# Editing an antibody against a Capnocytophaga helix-turn-helix protein

The target is a helix-turn-helix domain protein from Capnocytophaga, possibly one domain of a longer chain. Its binding site spans helices and loops, mixing nonpolar and charged side chains.

Target sequence: MKFLINIRKKRIEKGFSQEMMALELGISQSAYAKIENGKQKLPTRTLVRIAAILDTSIASLFDENVKDES

Starting antibody Fv: VH: EVQLVQSGAEVKKPGASVKVSCKASGYTFTSHYMHWVRQAPGQGLEWIGYIRLRTGRTTYARKFQGRVTMTADTSTSTVYMELSSLRSEDTAVYYCARGEPELGYVPDYWGQGTLVTVSS VL: DVQVTQSPSSLSASVGDRVTITCRSSQSFLLDIMKLVLSWYLHKPGKAPQLLIYETSTRASGVPDRFSGSGSGTDFTLTISSLQPEDFATYYCQQTVSYPLTFGQGTKVEIK

In silico complex, binder last:
């Protein structure tokens, strides 16, 4: 899922750890890691909260020039 | 009870600046966003931007970048919006509105509005 | 930018009528995300806007059951099942998916 790749990229770009994301979301670091790695379903409301933590628009998680072809 | 109380009406000349305040009460100020939205006479609602109170970070609509500054004073739970280089088309009612992160940034509670009139 | 366009721009109705207002987004997104970022407001002259519906179909606190929302993809609706005297107002949809966070142009509901 490309939006998971974008979430990871934006998190790293902001200098945020998975632990920091988990703390802000009120979940365990293990739970956050499973979500980011596609091993646990991402609730759509959690996606909205992730955009808020990353201080970015929700749209930017879907369309920020992440290409599979290359 | 959530309350957002805005400063009073302003009359300004073209080229001046205006600073509107919005005092919040009834909730944890720093856990939310504050949007600013305006409505010019006979027009719809127009989003100006918001400030994230936890960090002080701002996001402005491109139309207003360079002319708008949003700030906050957490000790008084007050948000300010300053709009510079005023023109007659800036005549509008300006609203602050609380943004709830759990509701996808949705403005849920609104201030009473502040009329800003720009006349030559 | 994501635009939302309302239809109709105005309508006339009587108390007790069923009213339907549509909001169309210029874009849709994966996971049907527009459903979480589409909201509706009621606005009367001289008053602050009032949130009616968020996340397409969830009524805000204190909003009567006669207000309902639905939709997915790019097409969303607000329905007032039995119009009351206090419901004559201008209604706005809003998207919060992309900056700038845009409102529809408004739908004025007037007394017939």
């Amino acid at each position: 899922m490309k939006f998971l790749i974008n979430i990871r990229k934006k998190r790293i770009e902001k200098g945020f750890s998975q632990e920091m994301m988990a703390l802000e979301l009120g979940i365990s670091q293990s739970a956050y890691a499973k979500i980011e790695n596609g091993k646990q379903k991402l609730p759509t409301r959690t996606l909205v909260r992730i955009a808020a933590i990353l201080d970015t628009s929700i749209a930017s998680l879907f369309d920020e020039n992440v290409k599979d072809e290359s | 009870e959530v309350q957002l109380v805005q400063s009073g009406a302003e009359v300004k000349k073209p080229g001046a600046s205006v600073k509107v305040s919005c005092k919040a009460s009834g909730y944890t100020f720093t856990s939310h966003y504050m949007h600013w939205v305006r409505q010019a006479p006979g027009q719809g609602l127009e989003w100006i931007g918001y400030i994230r109170l936890r960090t002080g970070r701002t996001t402005y609509a491109r139309k207003f970048q360079g002319r708008v500054t949003m700030t906050a004073d957490t000790s008084t739970s007050t948000v300010y919006m300053e709009l510079s280089s005023l023109r007659s088309e800036d005549t509008a009612v300006y609203y602050c509105a609380r943004g709830e992160p759990e509701l996808g940034y949705v403005p849920d509670y609104w201030g009473q509005g502040t009329l800003v009139t720009v006349s030559s | 930018d994501v635009q939302v366009t309302q239809s109709p721009s105005s309508l006339s109705a009587s108390v007790g009528d069923r009213v339907t207002i549509t909001c169309r987004s210029s874009q849709s997104f994966l996971l049907d995300i527009m459903k979480l970022v589409l909201s509706w407001y009621l606005h009367k002259p001289g008053k602050a806007p009032q949130l009616l519906i968020y996340e397409t179909s969830t009524r805000a606190s204190g909003v009567p059951d006669r207000f309902s929302g639905s939709g997915s993809g790019t097409d969303f609706t607000l329905t007032i099942s039995s119009l009351q005297p206090e419901d004559f107002a201008t209604y706005y949809c809003q998207q919060t998916v992309s900056y700038p966070l845009t409102f529809g142009q408004g739908t004025k509901v007037e007394i017939k």

All structures and binding outcomes here are computed rather than measured. Antibody residues are marked HC (heavy chain) or LC (light chain) and numbered sequentially along each chain; unmarked residues belong to the target.

Initially, LC Phe29, LC Leu30 and LC Ile33 gather around Phe62, while LC Val97 makes backbone hydrogen bonds with Ile58 and Ala59. Salt bridges join HC Arg57 to Asp55, HC Glu102 to Arg49, and LC Glu55 to Arg45.

## Round 1: HC p.Glu102Gly + LC p.Asp32Ile + LC p.Ile33Phe + LC p.Val97Phe

Per the prediction, this combination appears to compromise binding. Glycine cannot keep HC Glu102's salt bridge, and the phenylalanines may crowd Ile58, which both LC Ile33 and LC Val97 touch. No reliable pose emerges to check this. The start remains the running best.

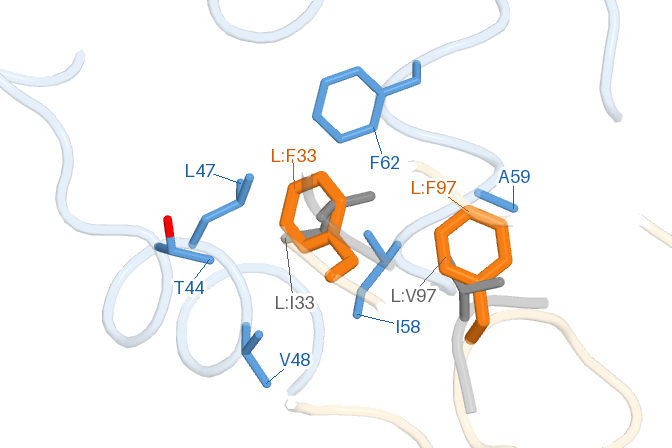
LC p.Ile33Phe + LC p.Val97Phe near Ile58 and Phe62, with old side chains gray, new ones orange and target residues blue. Dashes in these pictures mark polar contacts in a single prediction; only those that persist from model to model count as bonds in the text.

## Round 2: HC p.Tyr105Ile + LC p.Ile33Ala + LC p.Leu36Met + LC p.Ser98Val

The computed call on these edits is strongly unfavorable, and they are dropped. HC Tyr105 hydrogen-bonds to the backbone of Ala52 and Thr56, which an isoleucine side chain cannot do. Alanine at LC 33 offers Thr44, Ile58 and Phe62 less surface. Either loss could matter, but the variant's placement is uncertain.

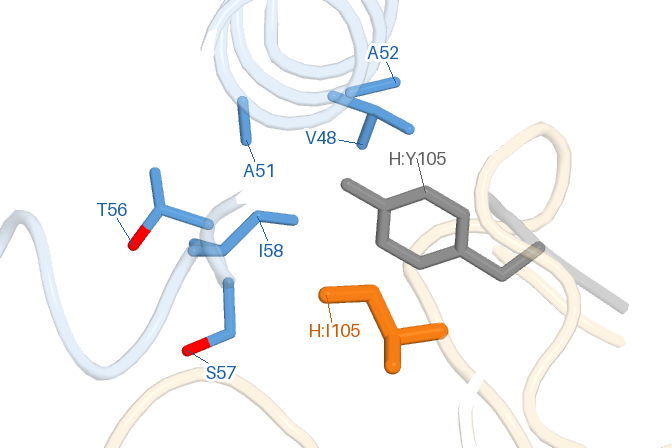
HC p.Tyr105Ile beside Ala52 and Thr56.

## Round 3: HC p.Thr59Ile + HC p.Glu102Arg + LC p.Leu31Trp + LC p.Val97Asn

With this set, predicted binding suffers greatly. Arginine at HC 102 may repel Arg49, and polar asparagine may suit Ile58 and Ala59 less than LC Val97 does. Lacking a dependable structure, these remain guesses. The start stands.

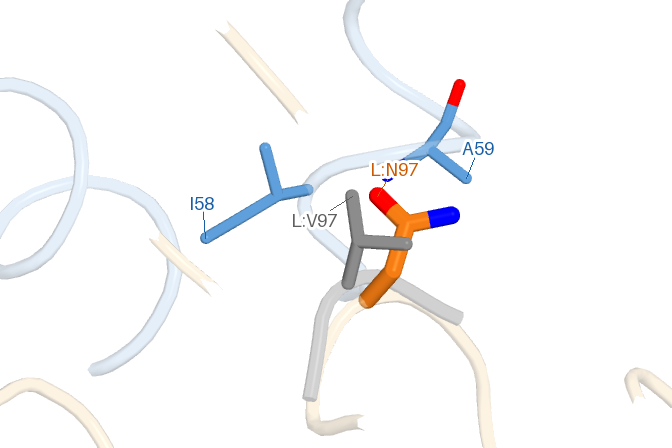
LC p.Val97Asn beside Ile58 and Ala59.

## Round 4: HC p.Tyr33Trp + HC p.Arg54Thr + HC p.Glu102Tyr + LC p.Leu36Phe

In the model, these edits appear to weaken binding, so none is kept. HC Trp33 and HC Thr54 gain hydrogen bonds to Glu24. However, the Arg49 salt bridge disappears, and LC Phe36 rests only on Thr44, where leucine also reaches Arg45 and Val48. The losses seem to outweigh the new bonds.

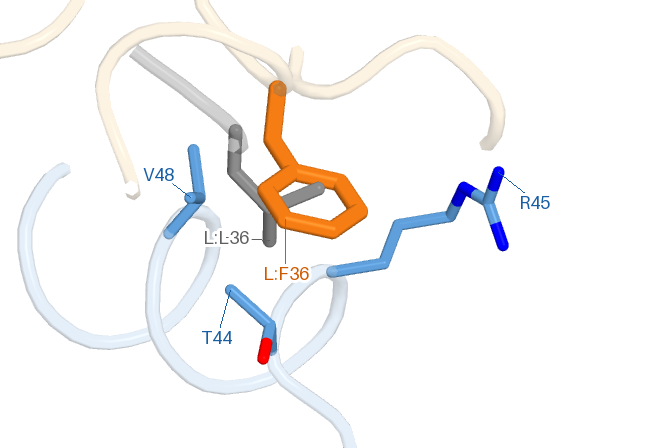
LC p.Leu36Phe beside Thr44, Arg45 and Val48.

## Round 5: HC p.Leu103Gln + HC p.Gly104Val + LC p.Phe29Met + LC p.Tyr99Thr

Evaluated for predicted binding, this group is unfavorable and is set aside. It removes the rings of LC Phe29, against Ala59 and Phe62, and LC Tyr99, against Thr56 and Ser57. Lost aromatic packing is a plausible cause, though the new complex is too uncertain to tell.

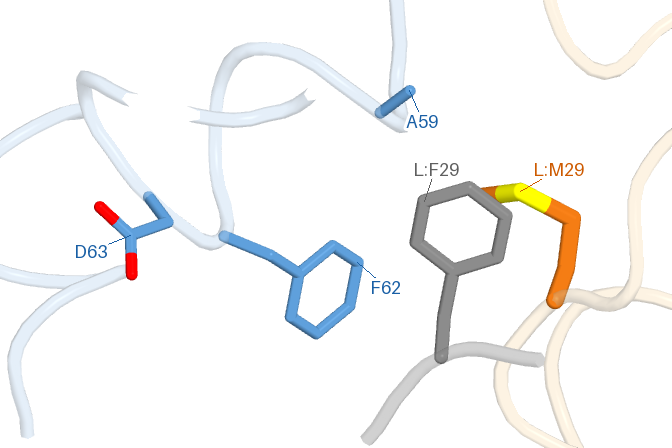
LC p.Phe29Met near Ala59 and Phe62.

## Round 6: HC p.Arg52Phe + LC p.Leu31Ser + LC p.Glu55Asp + LC p.Val97Glu

Here modelled binding suffers, leaving the running best unchanged. Serine may forfeit LC Leu31's contact with Phe3, the shorter aspartate may struggle to reach Arg45, and glutamate would bring charge beside nonpolar Ile58. No trustworthy pose separates these possibilities.

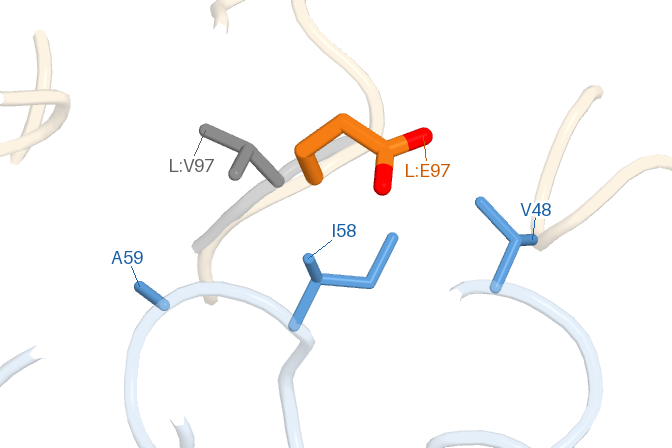
LC p.Val97Glu, laid onto the earlier design's pose, near Val48, Ile58 and Ala59.

## Round 7: LC p.Leu30Asp + LC p.Leu36Tyr + LC p.Ser98Leu

Per the calculation, this trio appears to compromise binding severely and is discarded. Aspartate replaces a leucine lying against Phe62, where burying charge would be costly, and tyrosine may be too bulky beside Thr44 and Val48. The actual arrangement is unresolved.

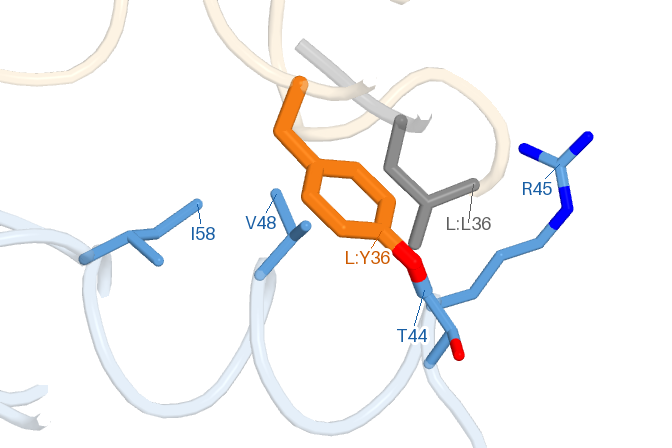
LC p.Leu36Tyr near Thr44, Arg45 and Val48.

## Round 8: HC p.Pro101Val + HC p.Glu102Trp + HC p.Tyr105Lys + LC p.Ser98Trp

The predicted call is favorable, and this variant becomes the running best. HC Trp102 trades the salt bridge for packing against Leu25 and Arg49, plus a backbone hydrogen bond to Arg49. A broad indole ring can suit both leucine and arginine's long side chain.

HC Val101 meets Ala52 and Ile53, whereas proline only grazes Val48. HC Lys105 retains tyrosine's Ala52 packing and Thr56 hydrogen bond, and LC Trp98 settles against Ala59. This round alone cannot apportion the credit.

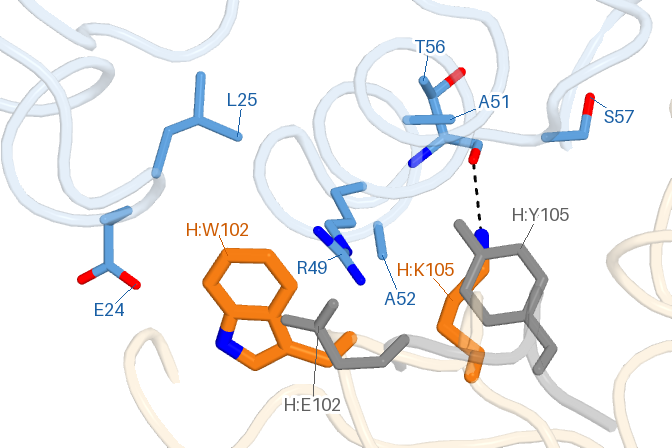
HC p.Tyr105Lys + HC p.Glu102Trp near Leu25, Arg49, Ala52 and Thr56.

## Round 9: LC p.Ile33Val

With LC p.Ile33Val, expected binding is essentially unaffected. One carbon smaller, valine keeps Ile58 but loses Thr44 and Phe62, suggesting that this position tolerates modest trimming. Isoleucine stays.

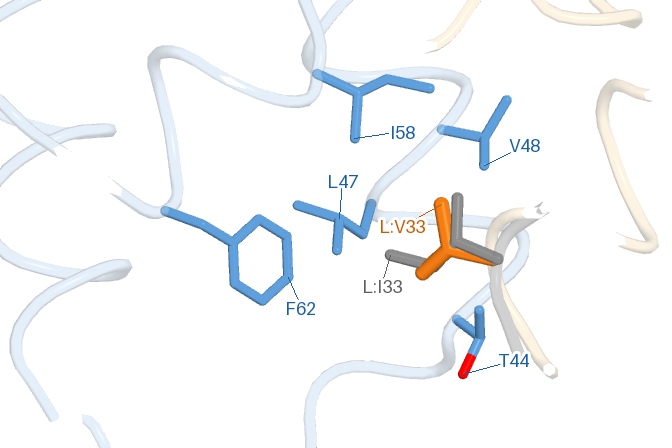
LC p.Ile33Val among Thr44, Ile58 and Phe62.

## Round 10: LC p.Tyr99Asn

Per the model, LC p.Tyr99Asn appears to compromise binding sharply. Tyrosine lies across Thr56, Ser57 and Asp68; with asparagine, the antibody cannot be placed reliably. The small amide probably cannot replace the ring's broad surface, and tyrosine is retained.

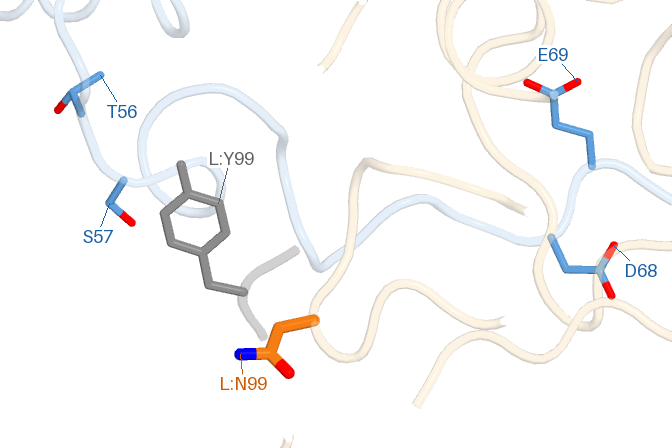
LC p.Tyr99Asn near Thr56, Ser57 and Asp68.

## Round 11: HC p.Trp102Glu

The computed call on this reversion is strongly unfavorable. Glutamate restores the Arg49 salt bridge but loses the Leu25 contact and the backbone hydrogen bond. This isolates tryptophan's value: its bulk apparently serves better than a complementary charge, and it stays.

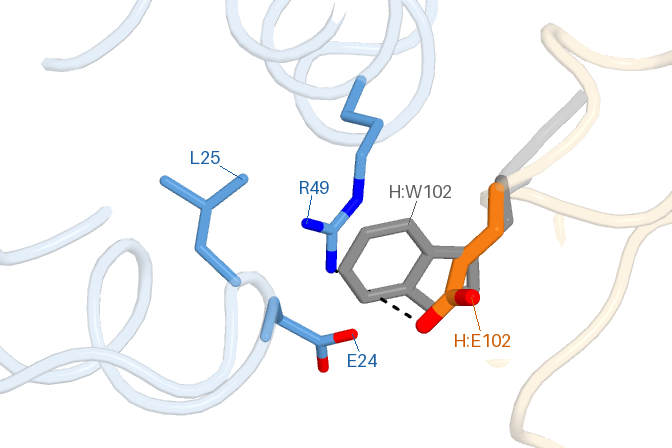
HC p.Trp102Glu beside Glu24, Leu25 and Arg49.

## Round 12: HC p.Arg57Gln + LC p.Trp98Ser + LC p.Leu101Phe

With these edits, predicted binding improves, and all three enter the running best. HC Arg57 by now only brushes Asp55, and neutral glutamine may ease repulsion near Lys14. LC 98 returns to serine, giving up close packing with Ala59. Neither residue at LC 101 steadily touches the target, so any effect there is presumably indirect. The contacts do not clearly explain the gain.

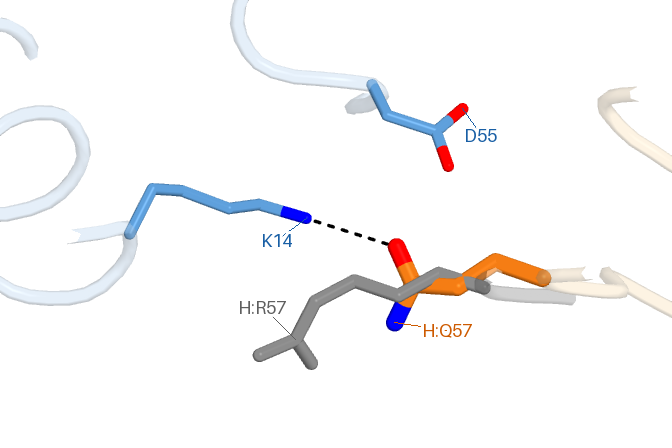
HC p.Arg57Gln near Lys14 and Asp55.

## Round 13: HC p.Tyr50Leu + HC p.Gly104Arg + LC p.Leu30Ile + LC p.Leu36Val

By prediction, this combination appears to weaken binding greatly and is dropped. HC Leu50 loses tyrosine's hydrogen bond to Asp55, and the shorter LC Val36 loses Arg45 and Val48. New contacts, HC Arg104 with Val48 and LC Ile30 with Phe3, apparently cannot compensate.

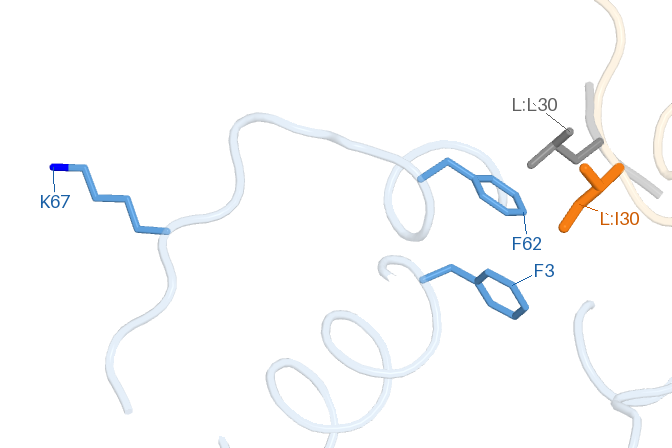
LC p.Leu30Ile near Phe3 and Phe62.

## Round 14: HC p.Arg52Asn + HC p.Trp102Glu + LC p.Leu30Phe + LC p.Val97Leu

The modelled verdict is strongly unfavorable, so the running best holds. LC Leu97 preserves valine's backbone bonds, LC Phe30 adds Phe3, and HC Asn52 hydrogen-bonds to Asp55 instead of Ala52. HC Glu102 exchanges packing against Arg49 and Ile53 for a salt bridge, making it the likeliest cause given round 11.

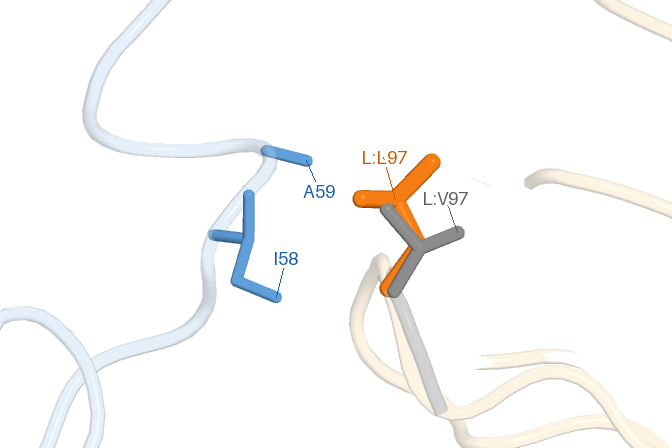
LC p.Val97Leu beside Ile58 and Ala59.

## Round 15: HC p.Gln57Arg + HC p.Trp102Asp + LC p.Leu30Tyr + LC p.Leu31Gln

For this set, computed binding suffers, and nothing carries forward. HC Arg57 returns positive charge near Lys14, and HC Asp102 replaces tryptophan's packing with a salt bridge. LC Tyr30 adds Phe3 and LC Gln31 hydrogen-bonds to Thr44, but the pose also shifts, blurring individual effects.

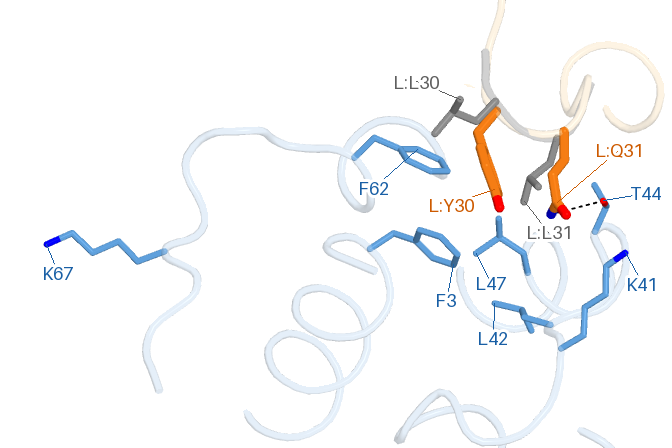
LC p.Leu31Gln + LC p.Leu30Tyr near Phe3, Thr44 and Phe62.

## Round 16: HC p.Arg52Phe

Per the prediction, HC p.Arg52Phe appears to boost binding greatly and is kept. Phenylalanine stays against Asp55 while losing arginine's hydrogen bond to the Ala52 backbone. Nearby, HC Tyr33 gains packing with Asp55, HC Val101 regains Ala52, and HC Trp102 exchanges Ile53 for Leu25. The ring may help its neighbors settle. In round 6, accompanying edits or the different background presumably masked this benefit.

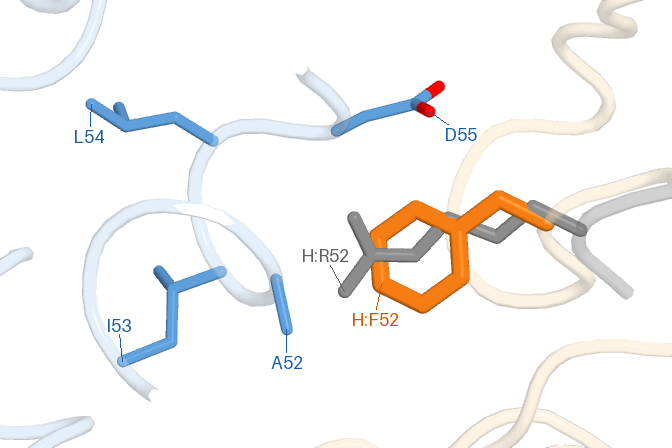
HC p.Arg52Phe near Ala52, Ile53 and Asp55.

## The resulting design

Round 16 gives the overall best, predicted to bind far better than the start. It carries HC p.Arg52Phe + HC p.Arg57Gln + HC p.Pro101Val + HC p.Glu102Trp + HC p.Tyr105Lys + LC p.Leu101Phe.

Final sequence: VH: EVQLVQSGAEVKKPGASVKVSCKASGYTFTSHYMHWVRQAPGQGLEWIGYIFLRTGQTTYARKFQGRVTMTADTSTSTVYMELSSLRSEDTAVYYCARGEVWLGKVPDYWGQGTLVTVSS VL: DVQVTQSPSSLSASVGDRVTITCRSSQSFLLDIMKLVLSWYLHKPGKAPQLLIYETSTRASGVPDRFSGSGSGTDFTLTISSLQPEDFATYYCQQTVSYPFTFGQGTKVEIK

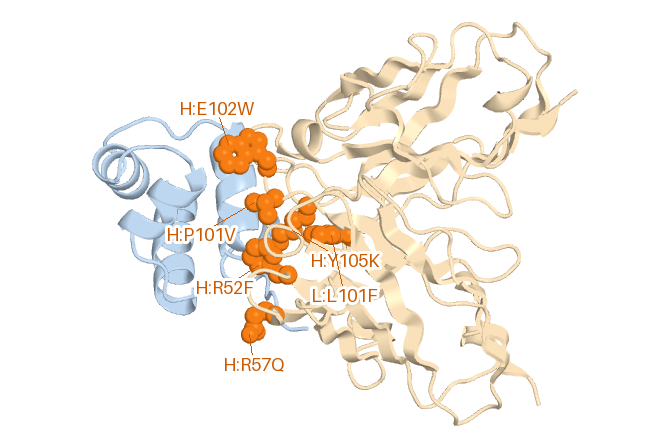
The final complex, with the target pale blue, the antibody pale orange and side chains that differ from the start as orange spheres.

## What this target wants

The predictions most clearly favor three aromatic residues, each tested alone: HC Phe52 against Asp55, HC Trp102 against Leu25 and Arg49, and LC Tyr99 across Thr56, Ser57 and Asp68.

With less direct support, they favor nonpolar side chains at LC 29, 30, 33 and 36 over the Val48, Ile58 and Phe62 patch, with isoleucine or valine acceptable at LC 33. The best model also holds LC Val97's backbone bonds, LC Glu55's salt bridge to Arg45, and hydrogen bonds from HC Tyr50 to Asp55 and HC Lys105 to Thr56.

The predictions disfavor shrinking LC Tyr99 to asparagine or replacing HC Trp102 with an acid, even one that forms a salt bridge. Combined edits also suggest avoiding charge at LC 30, polar side chains at LC 97, and replacements for LC Leu36.